# Substitutions in a nanobody against ThiS

ThiS is a small bacterial sulfur carrier protein used in thiamine biosynthesis. The site considered here spans exposed strands, nearby loops and its C-terminal tail.

Target sequence: MVCVKVNGRQETLPENYTITQLLSQKELDASYVVVQLNFEIIERSLLSETILNEGDQLEILKFLGGG

Starting nanobody: EVQLVESGGRLVRTGGSLRLSCAASGDTSNVRLVGWFRQAPGKEREVVAEIILRFNKPWHADFVKGRFTISRDNAKNTVYLQMNSLKPEDTAVYYCAAADDDPDDPEYTHWGQGTQVTVSS

This is the structural model for those sequences.
Amino acid sequence: MVCVKVNGRQETLPENYTITQLLSQKELDASYVVVQLNFEIIERSLLSETILNEGDQLEILKFLGGG
Amino acid sequence: EVQLVESGGRLVRTGGSLRLSCAASGDTSNVRLVGWFRQAPGKEREVVAEIILRFNKPWHADFVKGRFTISRDNAKNTVYLQMNSLKPEDTAVYYCAAADDDPDDPEYTHWGQGTQVTVSS
């Protein structure tokens, strides 16, 4: 288990967990979010291969008009 | 309190271009998201484009993709909608709106009064 900060809140996640898996857990559509990991915007095409590690800081920002 | 004022709406011909402006004033420090909406007569209001201010990251609805571009000018606290290749079906009142910085449940709570765009054949 790894501990990350998501939108300012601590969350405990499985090891080898991807950003895509986290978005799915939160019922979020990747095409309607912007993800910042450790102060870097992660391109949508890289979300499924980006693994969350201990101490990572993640911000997920949603667009409201998406379907 | 955030106040939004739209400007730039006018009559243009089909195929023409127009840039709308949304000037924000007041305490804008908590504004995360700005969007452009439109409402044509007899239709429901629909989102056209949105921008996450912090990252300067835009989103555009499919029906305007490639024709409209949302952008911002941080120095002027202003968000724009560049509208190209205009069609008669783009005729509507265009509104800008702002959402607070609640990343989990943001909602548009601040609205301008609208600016009329009319596209003639």
């Amino acid at each position: 288990m790894v501990c990350v900060k998501v939108n300012g809140r601590q969350e405990t996640l499985p090891e080898n967990y991807t950003i895509t898996q986290l978005l799915s857990q939160k019922e979020l559509d990747a095409s309607y979010v912007v993800v910042q990991l450790n102060f870097e915007i992660i391109e949508r095409s890289l979300l499924s291969e980006t693994i969350l590690n201990e101490g990572d800081q993640l911000e997920i920002l949603k667009f409201l008009g998406g379907g | 309190e955030v106040q939004l004022v739209e400007s730039g709406g006018r009559l243009v011909r089909t195929g023409g271009s127009l840039r709308l402006s949304c000037a924000a004033s007041g305490d804008t420090s908590n504004v995360r998201l700005v969007g452009w909406f439109r409402q044509a007569p007899g239709k429901e209001r629909e989102v056209v484009a949105e921008i996450i201010l912090r990252f300067n990251k835009p989103w555009h609805a499919d029906f305007v993709k490639g024709r409209f571009t949302i952008s911002r000018d941080n120095a002027k606290n202003t968000v724009y909608l560049q509208m190209n290749s205009l069609k008669p079906e783009d005729t509507a009142v265009y509104y800008c709106a702002a959402a607070d910085d609640d990343p989990d449940d943001p909602e548009y709570t601040h609205w301008g009064q609208g600016t009329q765009v009319t596209v003639s054949s």

All structures and effects on binding are computational predictions, not measurements. Numbering is sequential along each chain, not by an antibody scheme. Every substitution is in the binder, and each mutant is built from and compared with the reference, the best design so far.

## 1. Glu50Trp + Ile52Met

In CDR2, Glu50 hydrogen-bonds to the backbone of target Leu64 and Gly65, while Ile52 rests on target Val34, Leu61 and Phe63. Would binding suffer?

Result: Yes, predicted binding suffers. No reliable pose emerges, but tryptophan probably cannot replace glutamate's hydrogen bonds.

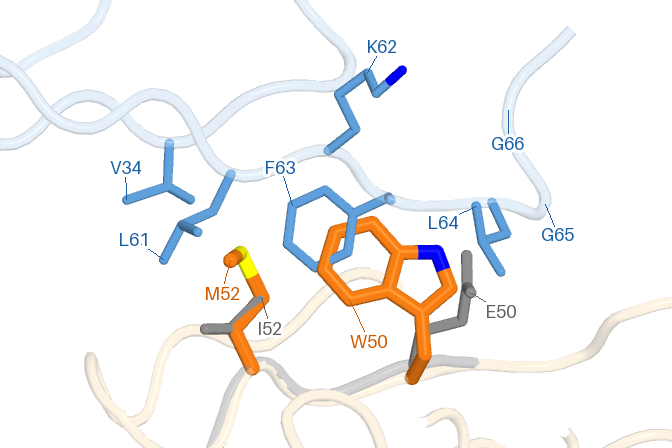
Glu50Trp + Ile52Met overlaid on the reference pose, with old side chains gray, new ones orange and target residues, including Phe63 and Leu64, blue. The close-ups each come from a single predicted structure, whose polar contacts are dashed; some don't hold up in repeat predictions, and the text doesn't count them.

## 2. Pro58Ile + Trp59Tyr + Asp104Trp

In CDR2, Pro58 grazes target Phe63, and Trp59 meets target Tyr32, Phe63 and Gly65. CDR3's Asp104 forms a salt bridge with target Arg9 and a backbone hydrogen bond to target Lys62. Keep or toss?

Result: Keep; predicted binding improves, and this becomes the reference. Ile58 stays peripheral, and Tyr59 trades target Gly65 for Gly66. Trp104 spreads over target Val6, Asn7, Arg9 and Lys26, packing that may outweigh the lost polar contacts, though its contribution is not isolated.

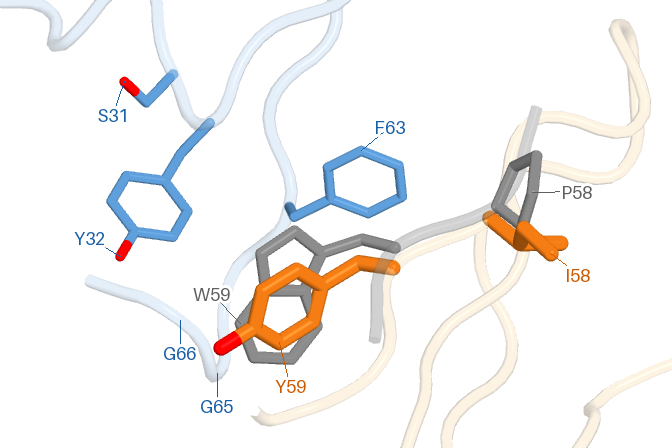
Pro58Ile + Trp59Tyr beside target Tyr32, Phe63 and Gly66.

## 3. Ile52Phe + Tyr59Met + Trp104Gly

Ile52 and Tyr59 both touch target Phe63, and Trp104 covers the patch around target Arg9. Will this mutant engage ThiS more strongly?

Result: No, less strongly in the prediction. Its placement is uncertain; phenylalanine may crowd the interface while the other substitutions remove aromatic surface.

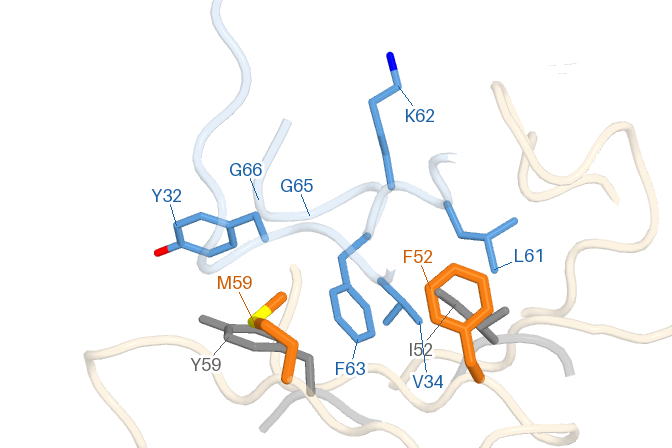
Ile52Phe + Tyr59Met with target Tyr32, Val34 and Phe63.

## 4. Tyr59Met + Pro106Leu + Glu107Leu

Tyr59 contacts target Tyr32, Phe63 and Gly66. In CDR3, Pro106 leans on target Leu64, which Glu107 only brushes. Does the association become less stable?

Result: Yes, it is computed to be less stable. Losing the ring at binder position 59 is one possible cause, but there is no dependable pose to check.

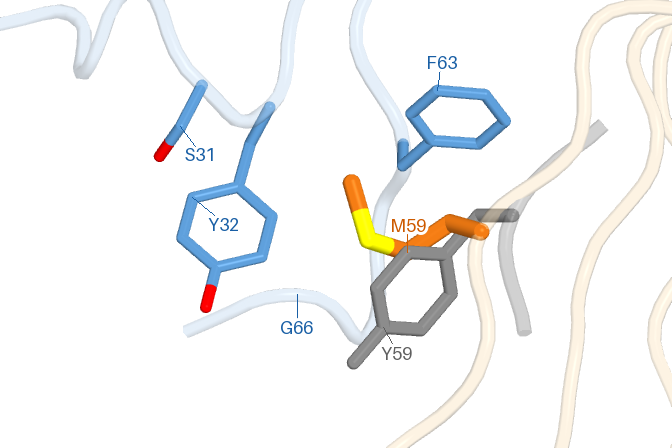
Tyr59Met near target Tyr32, Phe63 and Gly66.

## 5. Arg32Lys + Ile52Val + Ile58Leu

CDR1's Arg32 touches target Leu61 and hydrogen-bonds to the backbone of target Lys62. Ile52 sits against target Val34, Leu61 and Phe63, with Ile58 at the edge. Would you expect a looser hold?

Result: Yes, the modelled hold loosens, and the contacts are unresolved. All three substitutions are conservative, but the shorter valine may leave a gap.

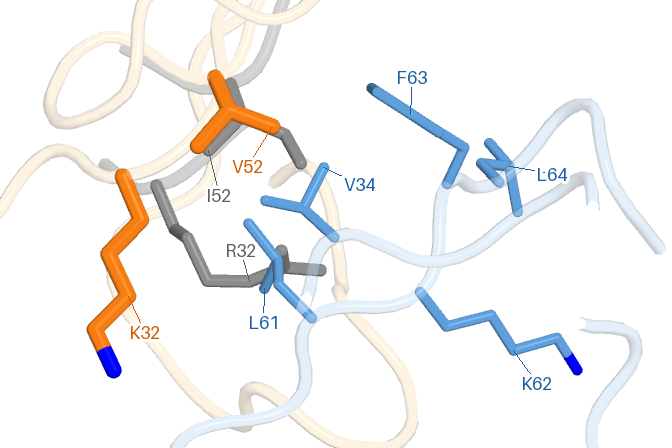
Arg32Lys + Ile52Val with target Val34, Leu61 and Lys62.

## 6. Arg54Phe + Pro103Val

CDR2's Arg54 hydrogen-bonds to target Gln36 and pairs with target Glu59, while CDR3's Pro103 touches target Asn7. Would binding suffer?

Result: Yes, predicted binding suffers greatly. No pose is trustworthy, but phenylalanine cannot form a salt bridge, which probably contributes.

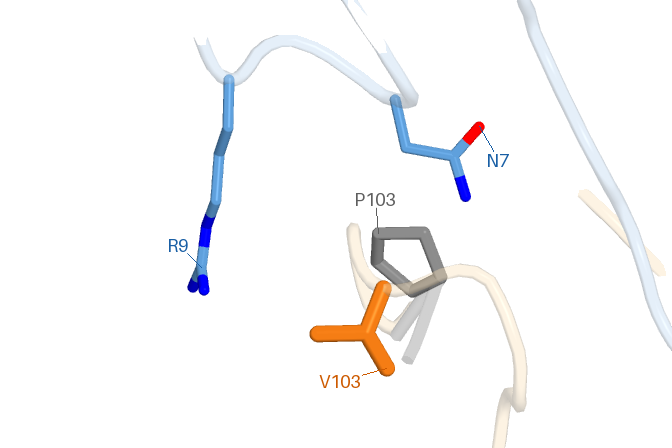
Pro103Val beside target Asn7 and Arg9.

## 7. Arg32Trp + Leu33Ile

Arg32 contacts target Leu61 and Lys62, and its neighbour Leu33 lies against target Phe63 and Leu64. Keep or toss?

Result: Either. Predicted binding is about the same, so the reference stays. Ile33 preserves leucine's contacts, while Trp32 gives up the backbone hydrogen bond and shifts to target Leu64. New packing, including binder Phe55 on target Val34, may balance the losses.

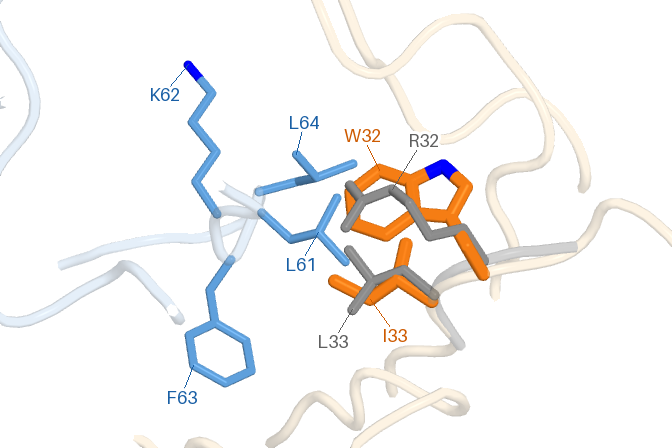
Arg32Trp + Leu33Ile along target Leu61 to Leu64.

## 8. Arg32Tyr + Arg54Lys

Arg32 bonds to the backbone of target Lys62, and Arg54 reaches target Gln36 and Glu59. Will replacing both let the binder engage more strongly?

Result: Yes, more strongly by prediction, making this the reference. Binder Tyr32 retains arginine's contacts. Lys54 loses target Gln36 but keeps the salt bridge and lies against target Glu59. Binder Phe55 gains target Val34, while CDR3 releases target Val6 and Asn7. A closer fit on the strands may explain the joint gain.

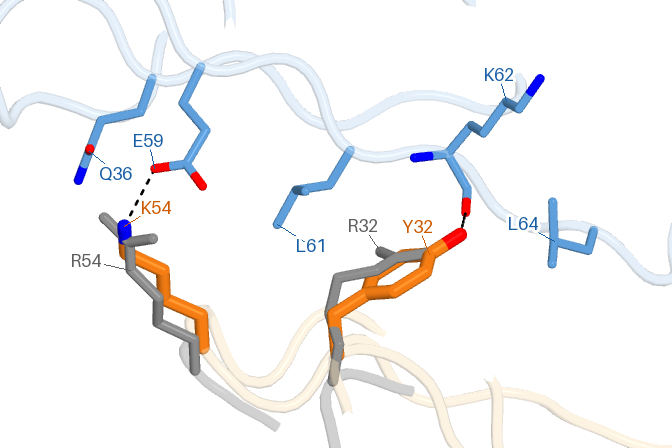
Arg32Tyr + Arg54Lys with target Gln36, Glu59 and Lys62.

## 9. Glu50Ile + Phe55Gln

Glu50 holds the backbone of the target's tail, and CDR2's Phe55 covers target Val34, Gln36, Ile41 and Leu61. Is the complex destabilized?

Result: Yes, it is predicted to be far less stable, with no credible pose. Putting a nonpolar group at a hydrogen-bonding site and a polar one on a greasy patch plausibly mismatches both.

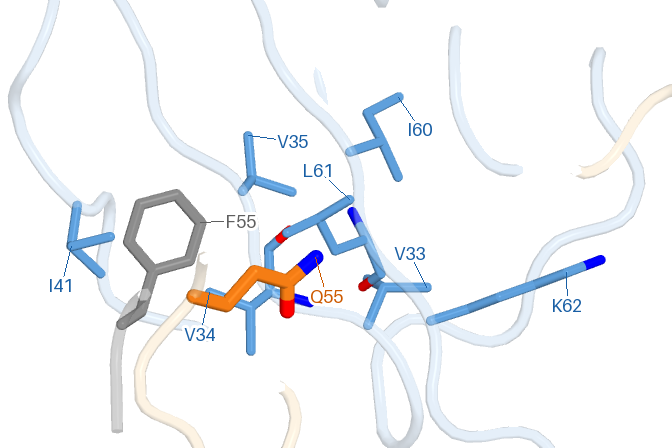
Phe55Gln overlaid on the reference pose near target Val34, Ile41 and Leu61.

## 10. Ile58Ala + Tyr59Trp

Ile58 skims target Phe63, while Tyr59 meets target Tyr32, Phe63 and Gly66. Would you expect the hold to loosen?

Result: No, the modelled hold tightens, and this becomes the reference. Ala58 remains marginal, and Trp59 returns to target Gly65 while keeping both aromatic partners. Binder Val47, Glu50 and Ile52 gain packing against target Gly66, Leu64 and Lys62, respectively, and binder Asp101 no longer sits near the like-charged target Glu59. Together, the substitutions may seat the tail better.

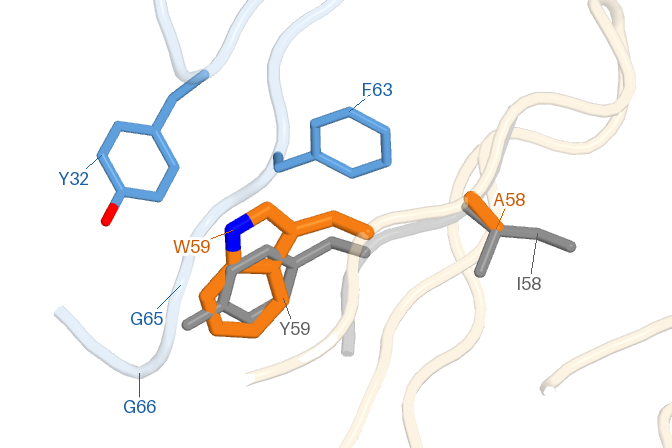
Ile58Ala + Tyr59Trp beside target Tyr32, Phe63 and Gly65.

## 11. Leu33Gly + Phe55Val + Pro106Ala

Leu33 touches target Phe63 and Leu64, Phe55 spans the target's strands, and Pro106 now meets target Lys62. Would binding suffer with smaller residues?

Result: Yes, computed binding declines. Ala106 contacts target Leu64, but Gly33 has no lasting partner and Val55 misses target Val34 and Glu59. Reduced hydrophobic burial is the likely cost.

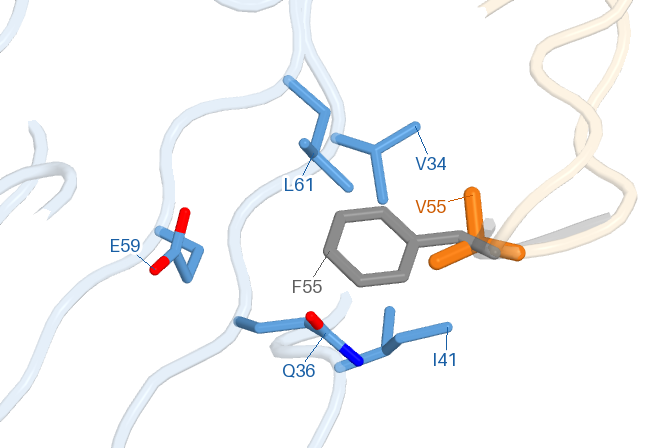
Phe55Val with target Val34, Ile41 and Leu61.

## 12. Tyr32Gln + Glu107Val + Tyr108Leu

Binder Tyr32 contacts target Leu61 and Lys62. CDR3's Tyr108 rests on target Leu64, which Glu107 hardly reaches. Keep or toss?

Result: Toss; predicted binding worsens. Gln32 keeps target Leu61 but loses the backbone hydrogen bond, Val107 makes no stable contact, and Leu108 still meets target Leu64. Mutant 7 tolerated losing that bond, so the missing aromatic surface may matter more.

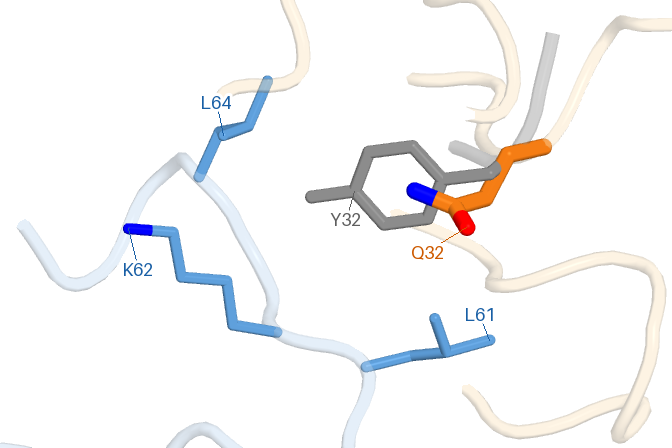
Tyr32Gln near target Leu61, Lys62 and Leu64.

## 13. Leu33Gln + Ile52Thr

Leu33 and Ile52 both press against target Phe63 and its hydrophobic neighbours. Will this mutant engage more strongly?

Result: No, far less strongly in the prediction. No pose is convincing; polar side chains probably pay too much to shed water on this surface.

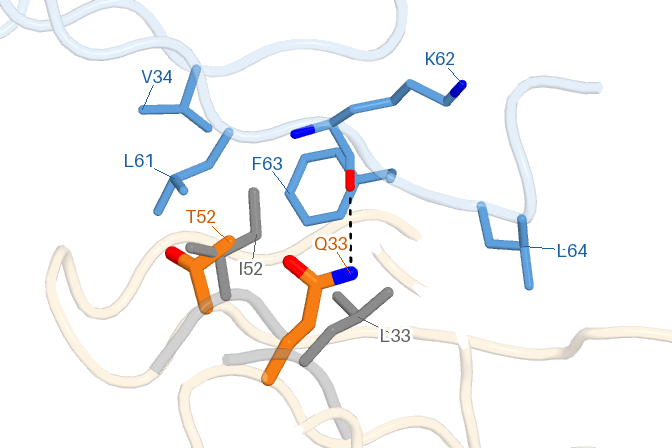
Leu33Gln + Ile52Thr with target Val34, Phe63 and Leu64.

## 14. Leu33Asp + Trp59Val

Leu33 contacts target Phe63 and Leu64, and Trp59 contacts target Tyr32, Phe63 and Gly65. Does the association lose stability?

Result: Yes, computed stability falls sharply. Asp33 loses target Phe63, Val59 loses target Gly65, and binder Ile52 slips off target Val34 and Lys62. A charge beside target Leu64 and reduced coverage of the tail may both hurt.

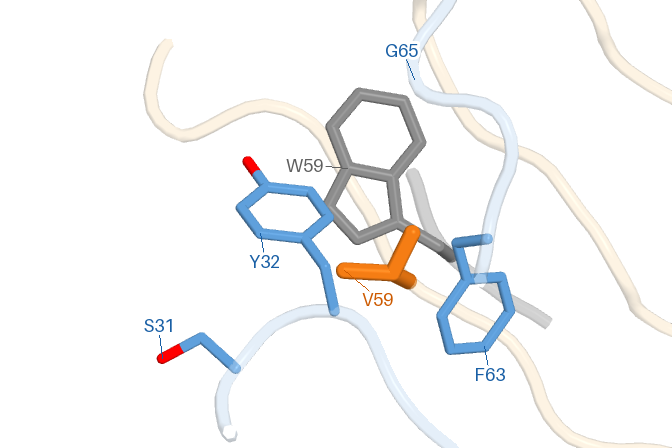
Trp59Val beside target Tyr32, Phe63 and Gly65.

## 15. Tyr32Trp + Ile51Leu + Phe55Asp

Binder Tyr32 and Phe55 share target Leu61, while CDR2's Ile51 only grazes target Phe63. Would you expect a looser hold?

Result: Yes, the predicted hold is much looser. Trp32 loses the backbone hydrogen bond, Leu51 stays marginal, and Asp55 retains only target Val34. Binder Lys57 also approaches the like-charged target Arg44. Uncovering the hydrophobic patch beneath Phe55 seems the likeliest cause.

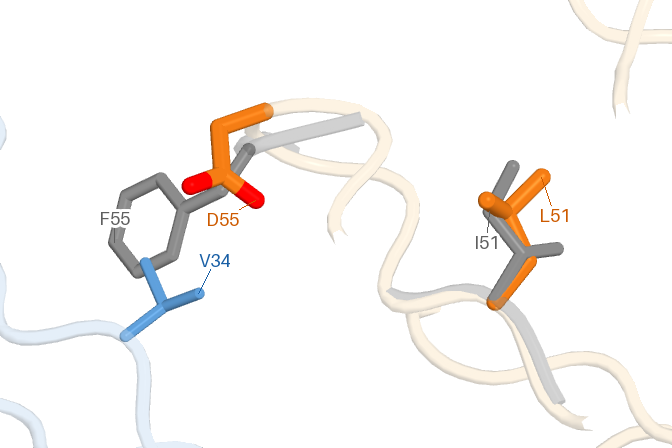
Ile51Leu + Phe55Asp with target Val34, the reference binder overlaid on the new pose.

## 16. Leu33Val + Trp59Val + Ala99Phe

Leu33 and Trp59 both meet target Phe63, and CDR3's Ala99 lightly brushes target Leu64. Would binding suffer?

Result: Yes, predicted binding suffers badly, leaving no reliable pose. The valines may cover too little of the tail, and phenylalanine may crowd it.

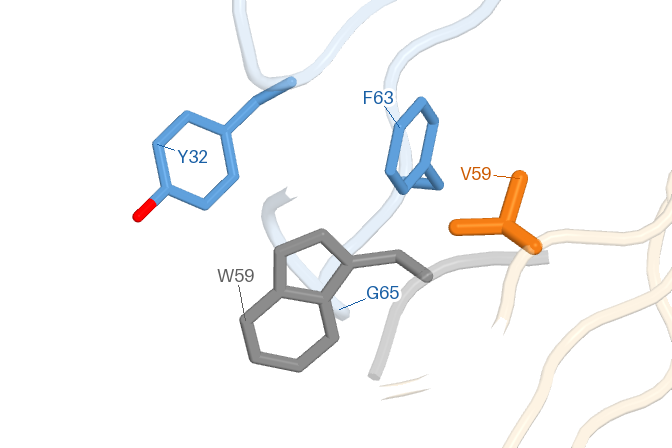
Trp59Val with target Tyr32, Phe63 and Gly65.

## 17. Leu33Met + Glu50Phe

Leu33 and Glu50 both touch target Phe63 and Leu64, and Glu50 also hydrogen-bonds to the tail's backbone. Keep or toss?

Result: Toss; predicted binding is far worse. The new contacts are uncertain, but phenylalanine cannot accept those hydrogen bonds, a plausible reason for the drop.

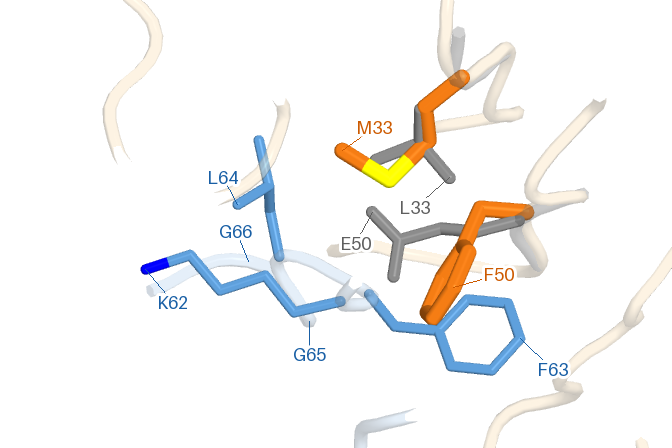
Leu33Met + Glu50Phe overlaid on the reference pose along target Lys62 to Gly66.

## What ThiS wants from a binder

The best design is mutant 10, which differs from the start by Arg32Tyr + Arg54Lys + Pro58Ala + Asp104Trp. It is predicted to bind far better than the start, with moderate confidence in its interface.

Final sequence: EVQLVESGGRLVRTGGSLRLSCAASGDTSNVYLVGWFRQAPGKEREVVAEIILKFNKAWHADFVKGRFTISRDNAKNTVYLQMNSLKPEDTAVYYCAAADDDPWDPEYTHWGQGTQVTVSS

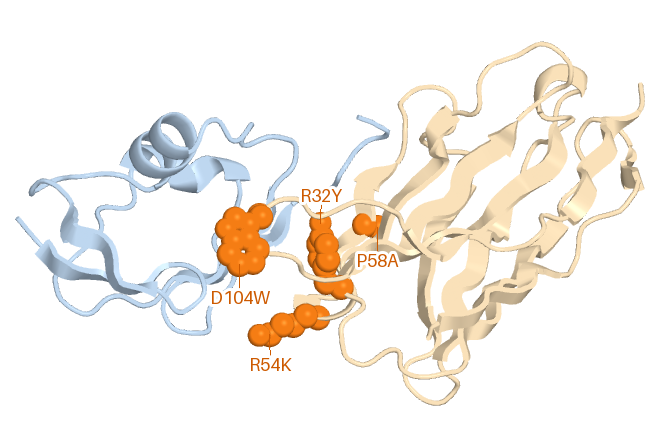
The final complex, with ThiS pale blue, the binder pale orange and side chains that differ from the start as orange spheres.

The predictions favor hydrophobic packing around target Val34, Leu61, Phe63 and Leu64. In the binder, that means leucine or perhaps isoleucine at 33, isoleucine at 52, phenylalanine at 55 and an aromatic ring at 59, supported by framework Val47 and CDR3's Tyr108.

They also favor polar anchors: binder Glu50 for the tail's backbone, and a positive charge at binder position 54 facing target Glu59. Binder position 32 is more permissive, with tyrosine in the best design.

Because substitutions come in groups, these preferences are inferred. The predictions argue against replacing the binder's Glu50, removing its charge at 54, or putting small, polar or acidic side chains at 33, 52, 55 and 59.